The target was a phosphonate transporter from Pseudomonadota, or possibly one domain of it. The site was a face of strands and adjoining loops, where nonpolar side chains lay beside charged ones. The binder was a nanobody, numbered here sequentially along its chain. All structures and binding outcomes below came from computation, and none was measured.

Target sequence: MSDVERDALPFGIVGFPADTTVQVYNATEARLSGLDRASVMGVPFFEAVAQCMNNFMVAQRFEEEPEIDDIVPYVLTLRMRPTKVRLRLLASPETARRYVLIER

Starting nanobody: QVQLQESGGGLVQPGGSLRLSCAASGDISSSIFRGWYRQSPGKQRELVATIFIGGNTSHVYSVKGRFTISRENAKNAWYLQMNSLKPEDTGVYYCHALDEDGYLSWGQGTQVTVSS

Each candidate was made from the running best, initially the starting nanobody, and compared with it. Substituted residues always belong to the binder, and the residues they touch belong to the target.

The first candidate had serine in place of Ile32, proline in place of Phe33 and leucine in place of Asp101. In CDR1, Ile32 had packed against Leu90 and Tyr99, and Phe33 against Phe11, Ile13 and Leu101. Asp101, in CDR3, had grazed Val24 and Arg97. By the model's reckoning, this variant was a far weaker binder than the running best. It had no reliable pose, plausibly because two substantial hydrophobic side chains were gone.

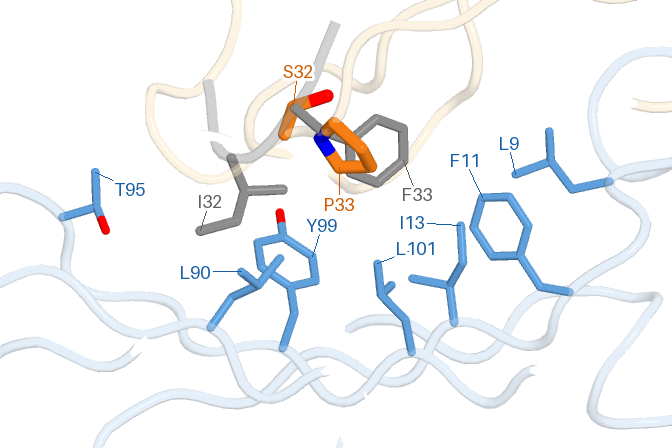
Serine in place of Ile32 and proline in place of Phe33 near target Phe11, Leu90 and Tyr99, with old side chains gray, new ones orange and target residues blue. Here and below, any dashes link polar atoms that lie close in one sampled model; the discussion ignores those that don't recur across predictions.

Next came lysine in place of Leu98, a CDR3 residue resting on Tyr99. The prediction marked this variant as strongly affinity-lowering. No convincing pose emerged. Burying a charge where leucine had met an aromatic ring was probably costly.

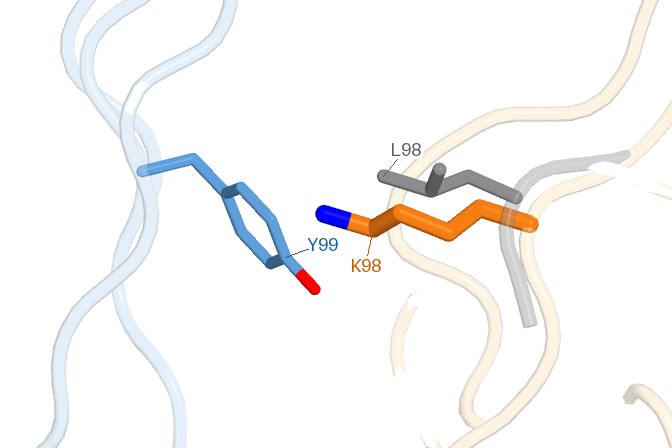
Lysine in place of Leu98 beside target Tyr99, laid onto the earlier pose.

The third candidate had glutamate in place of Ser30, which had brushed Glu94 and Thr95 from CDR1. Its modelled engagement with the target faded sharply. The model could not place it with confidence, perhaps because the new carboxylate repelled the target's Glu94.

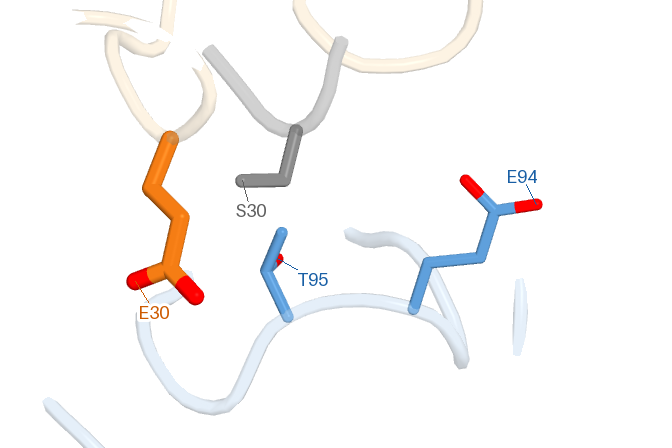
Glutamate in place of Ser30 near target Glu94 and Thr95.

The fourth combined glycine in place of Ser30, phenylalanine in place of Ile53 and glycine in place of Leu104. Ser30 had made only glancing contacts, while Ile53 in CDR2 had packed on Ser92, and Leu104 in CDR3 on Leu9. Predicted affinity sank far below the running best. The pose was unresolved, and either lost packing on the target's Leu9 or crowding by the new ring could have contributed.

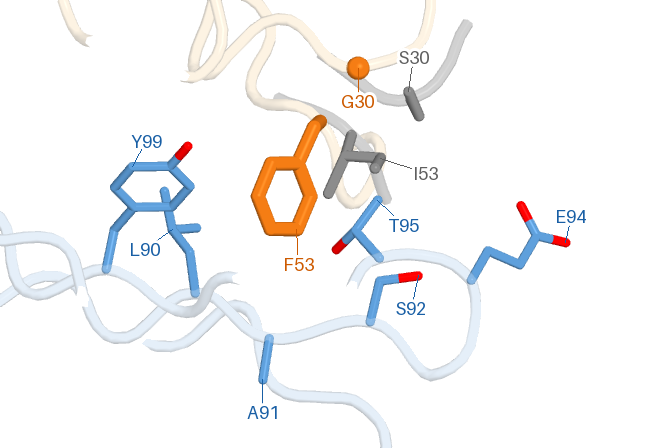
Phenylalanine in place of Ile53 and glycine in place of Ser30 near target Ser92, Glu94 and Thr95.

The fifth had asparagine in place of Ser58, a CDR2 residue just within reach of Arg88. The model judged it a weaker binder than the running best. The asparagine only skimmed Asp69, and the pose shifted. Binder Thr50 gained a hydrogen bond to Arg88, but Phe33 lost its packing on Ile13, Tyr37 on Leu9 and Phe52 on Arg88. The new contacts apparently did not repay those losses.

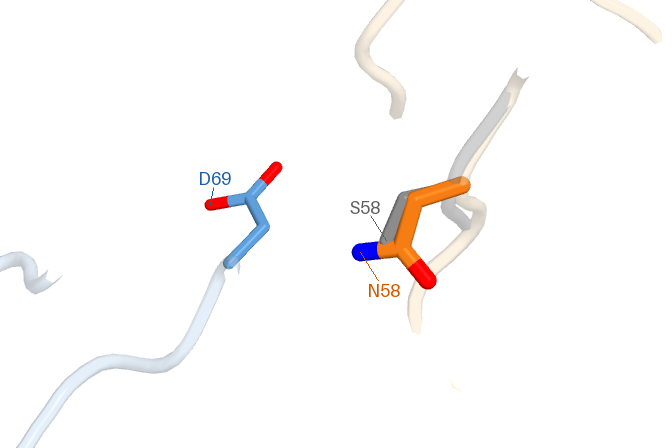
Asparagine in place of Ser58 near target Asp69, with the old binder laid onto the new pose.

The sixth had glutamate in place of Ser58, the same residue at the edge of Arg88. It was predicted to be affinity-enhancing and became the running best. Glu58 formed a salt bridge with Arg88. Unlike serine or asparagine, it offered both reach and a complementary charge, which likely explained the gain.

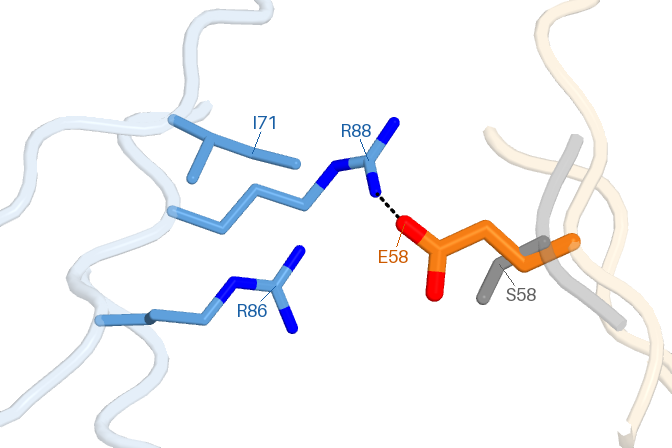
Glutamate in place of Ser58 near target Ile71, Arg86 and Arg88.

The seventh carried isoleucine in place of Phe33, methionine in place of Gly102 and tryptophan in place of Tyr103. Phe33 had by now spanned Leu9, Phe11, Ile13 and Leu101. In CDR3, Gly102 had lightly touched Val24, Arg97 and Tyr99, and Tyr103 had grazed Arg37. Engagement faded in the prediction. Ile33 reached only Phe11, Met102 packed on Ile13 and Val24, and Trp103 brushed Arg6. Hydrogen bonds appeared elsewhere, but binder Ile32, Leu98 and Leu104 each lost packing. Isoleucine may have been too small to cover the patch.

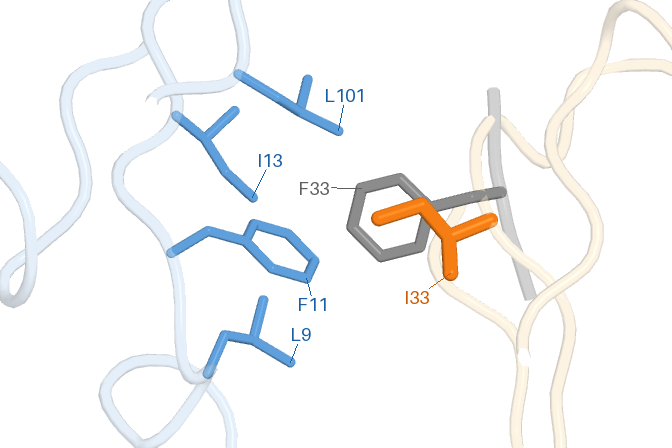
Isoleucine in place of Phe33 near target Leu9, Phe11, Ile13 and Leu101.

The eighth had valine in place of Ile32, glutamate in place of Phe33 and valine in place of Leu104. The old residues had together covered Leu9, Phe11, Ile13, Leu90, Tyr99 and Leu101. Computed affinity fell well below the running best, by a wide margin. No dependable pose remained. An acid facing nonpolar residues was the likeliest problem, though both valines also removed hydrophobic surface.

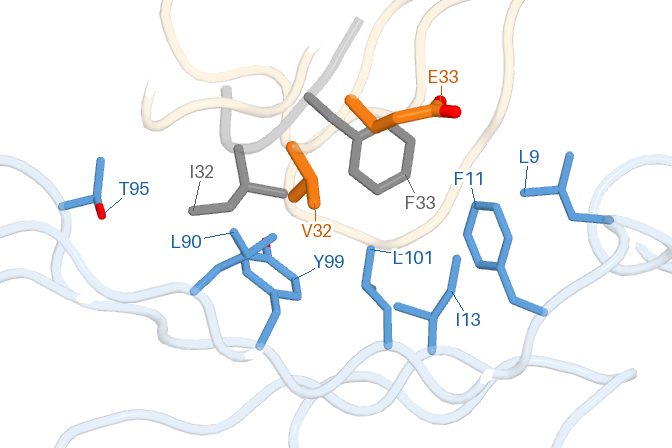
Valine in place of Ile32 and glutamate in place of Phe33 near target Phe11, Leu90 and Leu101.

The ninth brought leucine in place of Phe52, tryptophan in place of Glu100 and glycine in place of Asp101. Phe52, in CDR2, had lain against Arg88 and Leu90. In CDR3, the backbone of Glu100 had hydrogen-bonded to Arg97, which Asp101 had grazed. By the model's reckoning, this was a much weaker binder. Its placement was uncertain, and losing either the ring or two acids near an arginine might have mattered.

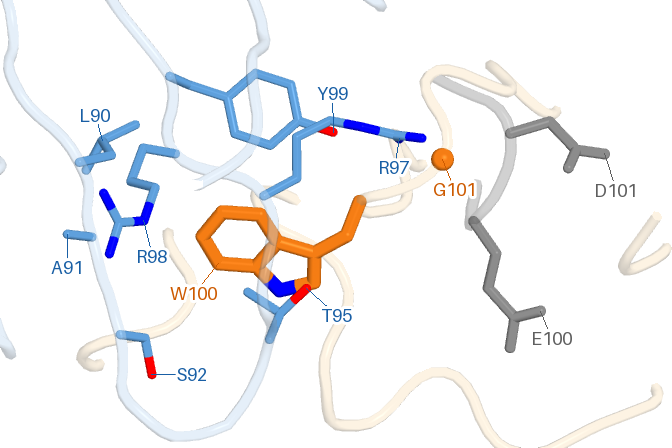
Tryptophan in place of Glu100 and glycine in place of Asp101 near target Arg97 and Tyr99, laid onto the earlier pose.

The tenth had methionine in place of Phe33, glutamine in place of Phe52 and valine in place of Gly102. Phe33 had covered the patch around Phe11, Phe52 had rested on Arg88 and Leu90, and Gly102 had skirted Val24, Arg97 and Tyr99. The model classed the set as severely affinity-lowering. It found no trustworthy pose, perhaps because flexible chains could not replace two broad, flat rings.

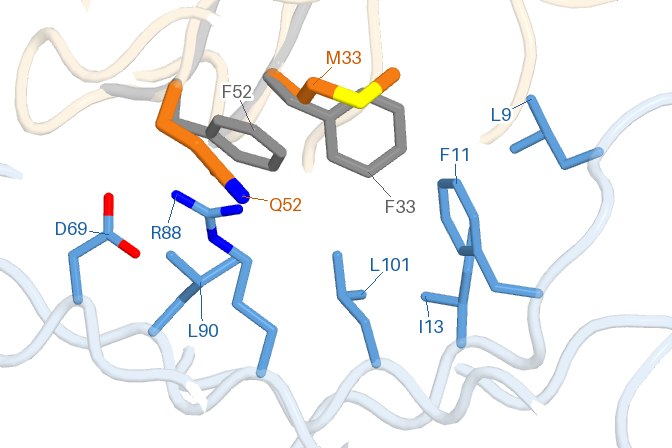
Methionine in place of Phe33 and glutamine in place of Phe52 near target Phe11, Arg88 and Leu90, laid onto the earlier pose.

The eleventh had aspartate in place of Glu100, aspartate in place of Tyr103 and isoleucine in place of Leu104. These residues had, respectively, bonded to Arg97 through the backbone, brushed Arg37 and packed on Leu9. Predicted engagement intensified, and all three substitutions were carried forward. Asp100 kept the backbone bond, Ile104 kept the packing, and Asp103 made no lasting contact. The contacts did not explain the gain.

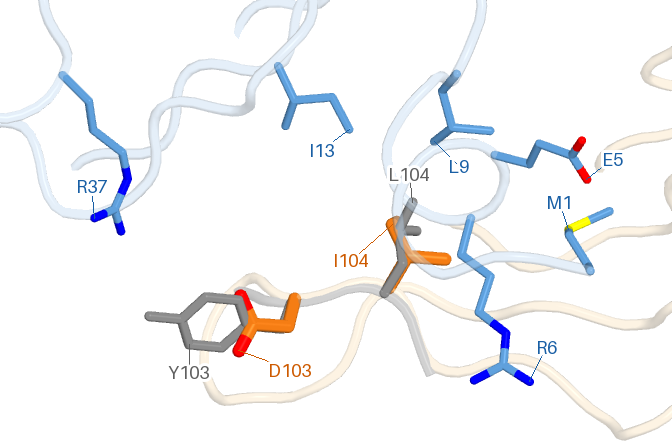
Isoleucine in place of Leu104 and aspartate in place of Tyr103 near target Arg6, Leu9 and Arg37.

The twelfth joined glutamine in place of Arg34, tyrosine in place of Phe52 and serine in place of Asn56. Arg34, in CDR1, had lacked a stable contact. Phe52 had packed on Arg88 and Leu90, and Asn56, in CDR2, had packed against and hydrogen-bonded to Asp69. Modelled affinity rose above the running best, so this candidate replaced it. Tyr52 kept the packing, reached Leu101 and added a hydrogen bond to Arg88. Ser56 bonded to Asp69 through both side chain and backbone, joined by the backbones of binder Gly54 and Gly55. Gln34 stayed out of steady contact. The richer hydrogen bonding probably helped, although no single substitution could be credited.

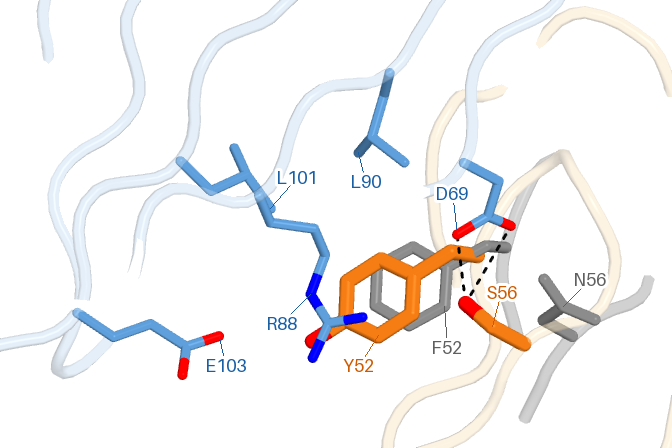
Tyrosine in place of Phe52 and serine in place of Asn56 near target Asp69, Arg88 and Leu101.

The thirteenth had lysine in place of Ser30, leucine in place of Ile32 and arginine in place of Ser56. Ser30 had grazed Glu94 and Thr95, Ile32 had packed on Leu90 and Tyr99, and Ser56 had bonded to Asp69. The model rated it a far weaker binder. The Lys30 backbone bonded to Tyr99, and Leu32 traded Leu90 for Ile13 and Leu101. Arg56 formed a salt bridge with Asp69 but lay close to the like-charged Arg88, to which binder Tyr52 lost its hydrogen bond. Repulsion and disturbed packing may have outweighed the salt bridge.

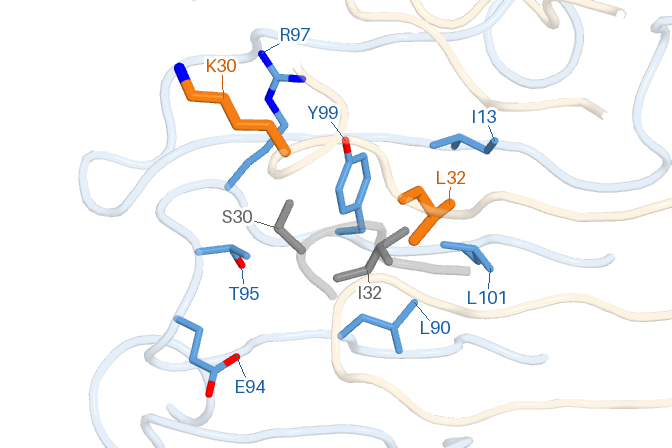
Leucine in place of Ile32 and lysine in place of Ser30 near target Ile13, Leu90 and Tyr99.

The fourteenth carried phenylalanine in place of Ile32, leucine in place of Phe33 and proline in place of Gly55. Ile32 and Phe33 had covered the nonpolar face from Leu9 to Tyr99, while the Gly55 backbone had bonded to Asp69. The combination was predicted to be heavily affinity-lowering. No clear pose was found. Proline has no backbone NH to donate, and the two hydrophobic replacements may have had unsuitable shapes.

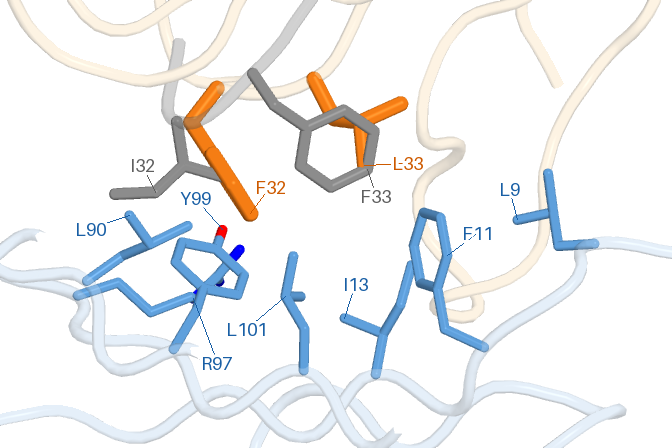
Phenylalanine in place of Ile32 and leucine in place of Phe33 near target Phe11, Leu90 and Tyr99.

The fifteenth had phenylalanine in place of Gly55, tyrosine in place of His96 and tyrosine in place of Leu98. Gly55 had bonded to Asp69, while in CDR3 His96 had packed on Leu9 and Leu98 on Tyr99. Computed engagement dropped steeply. In a shifted pose, Phe55 lay against Leu90, Ala91, Ser92 and Tyr99, Tyr96 stayed on Leu9, and Tyr98 met Leu9, Ile13 and Asn26. Binder Asp100 gained a salt bridge with Arg97, but Ile32 left Leu90, Ile53 left Ser92 and Tyr52 lost its bond to Arg88. The added bulk seemed to displace established contacts.

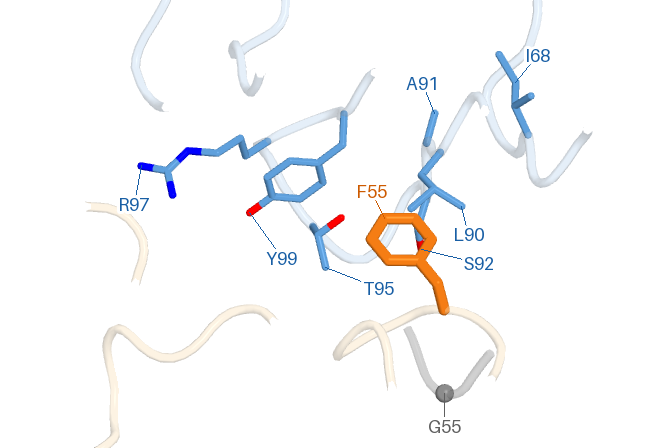
Phenylalanine in place of Gly55 near target Leu90, Ser92 and Tyr99, with the old binder laid onto the new pose.

The sixteenth had aspartate in place of Ser29, isoleucine in place of Tyr52 and methionine in place of Ile104. Ser29, in CDR1, had brushed Glu94, Tyr52 had engaged Arg88, Leu90 and Leu101, and Ile104 had packed on Leu9. Predicted affinity sank far below the running best. Asp29 gained a salt bridge with Arg97 and a hydrogen bond to Tyr99, and Met104 stayed on Leu9, but Ile52 retained only Leu90. The pose moved, and binder Gly54 and Gly55 lost their bonds to Asp69. The tyrosine had perhaps been holding CDR2 in position.

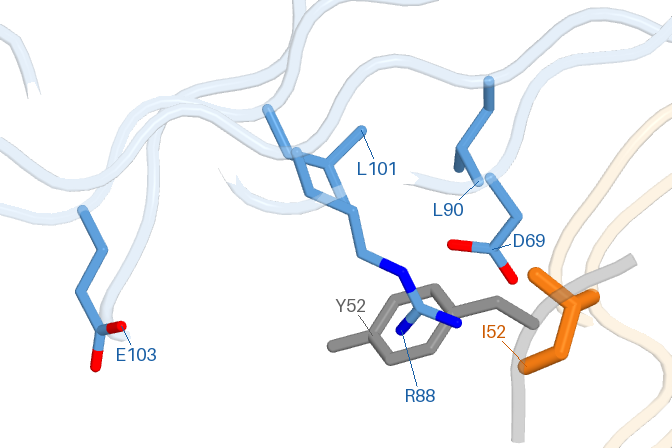
Isoleucine in place of Tyr52 near target Asp69, Arg88, Leu90 and Leu101.

The best design overall was the twelfth candidate, which differed from the start by Gln34, Tyr52, Ser56, Glu58, Asp100, Asp103 and Ile104. It was predicted to bind far better than the starting nanobody, with a confidently modelled interface.

Final nanobody: QVQLQESGGGLVQPGGSLRLSCAASGDISSSIFQGWYRQSPGKQRELVATIYIGGSTEHVYSVKGRFTISRENAKNAWYLQMNSLKPEDTGVYYCHALDDDGDISWGQGTQVTVSS

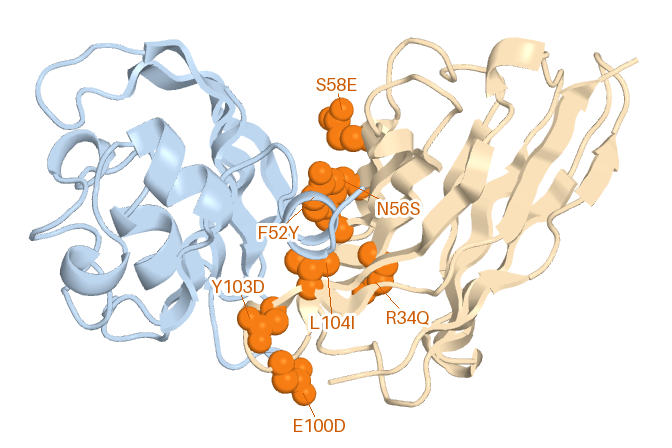
The whole final complex, with the target pale blue, the binder pale orange and side chains that differ from the start as orange spheres.

The predictions favored a binder that covered the target's nonpolar face with closely fitting side chains. That meant phenylalanine at binder position 33 over Leu9, Phe11, Ile13 and Leu101, isoleucine at 32 against Leu90 and Tyr99, and leucine at 98 on Tyr99. Binder Ile104, His96 and framework Tyr37 and Trp106 surrounded the target's Leu9. Along the charged edge, the predictions favored an acid at binder position 58, which ended up paired with Arg86 and Arg88, and an aromatic at 52, with tyrosine able to hydrogen-bond to Arg88. Small residues at binder positions 54 to 56 offered their backbones to Asp69, and the backbone at 100 held Arg97.

The predictions disfavored lysine at binder position 98 and glutamate at 30, each tested alone. Every candidate that replaced Ile32 or Phe33, removed the ring at 52 or enlarged Gly55 also fared worse, though always alongside other substitutions. New salt bridges were favored only when the established packing survived.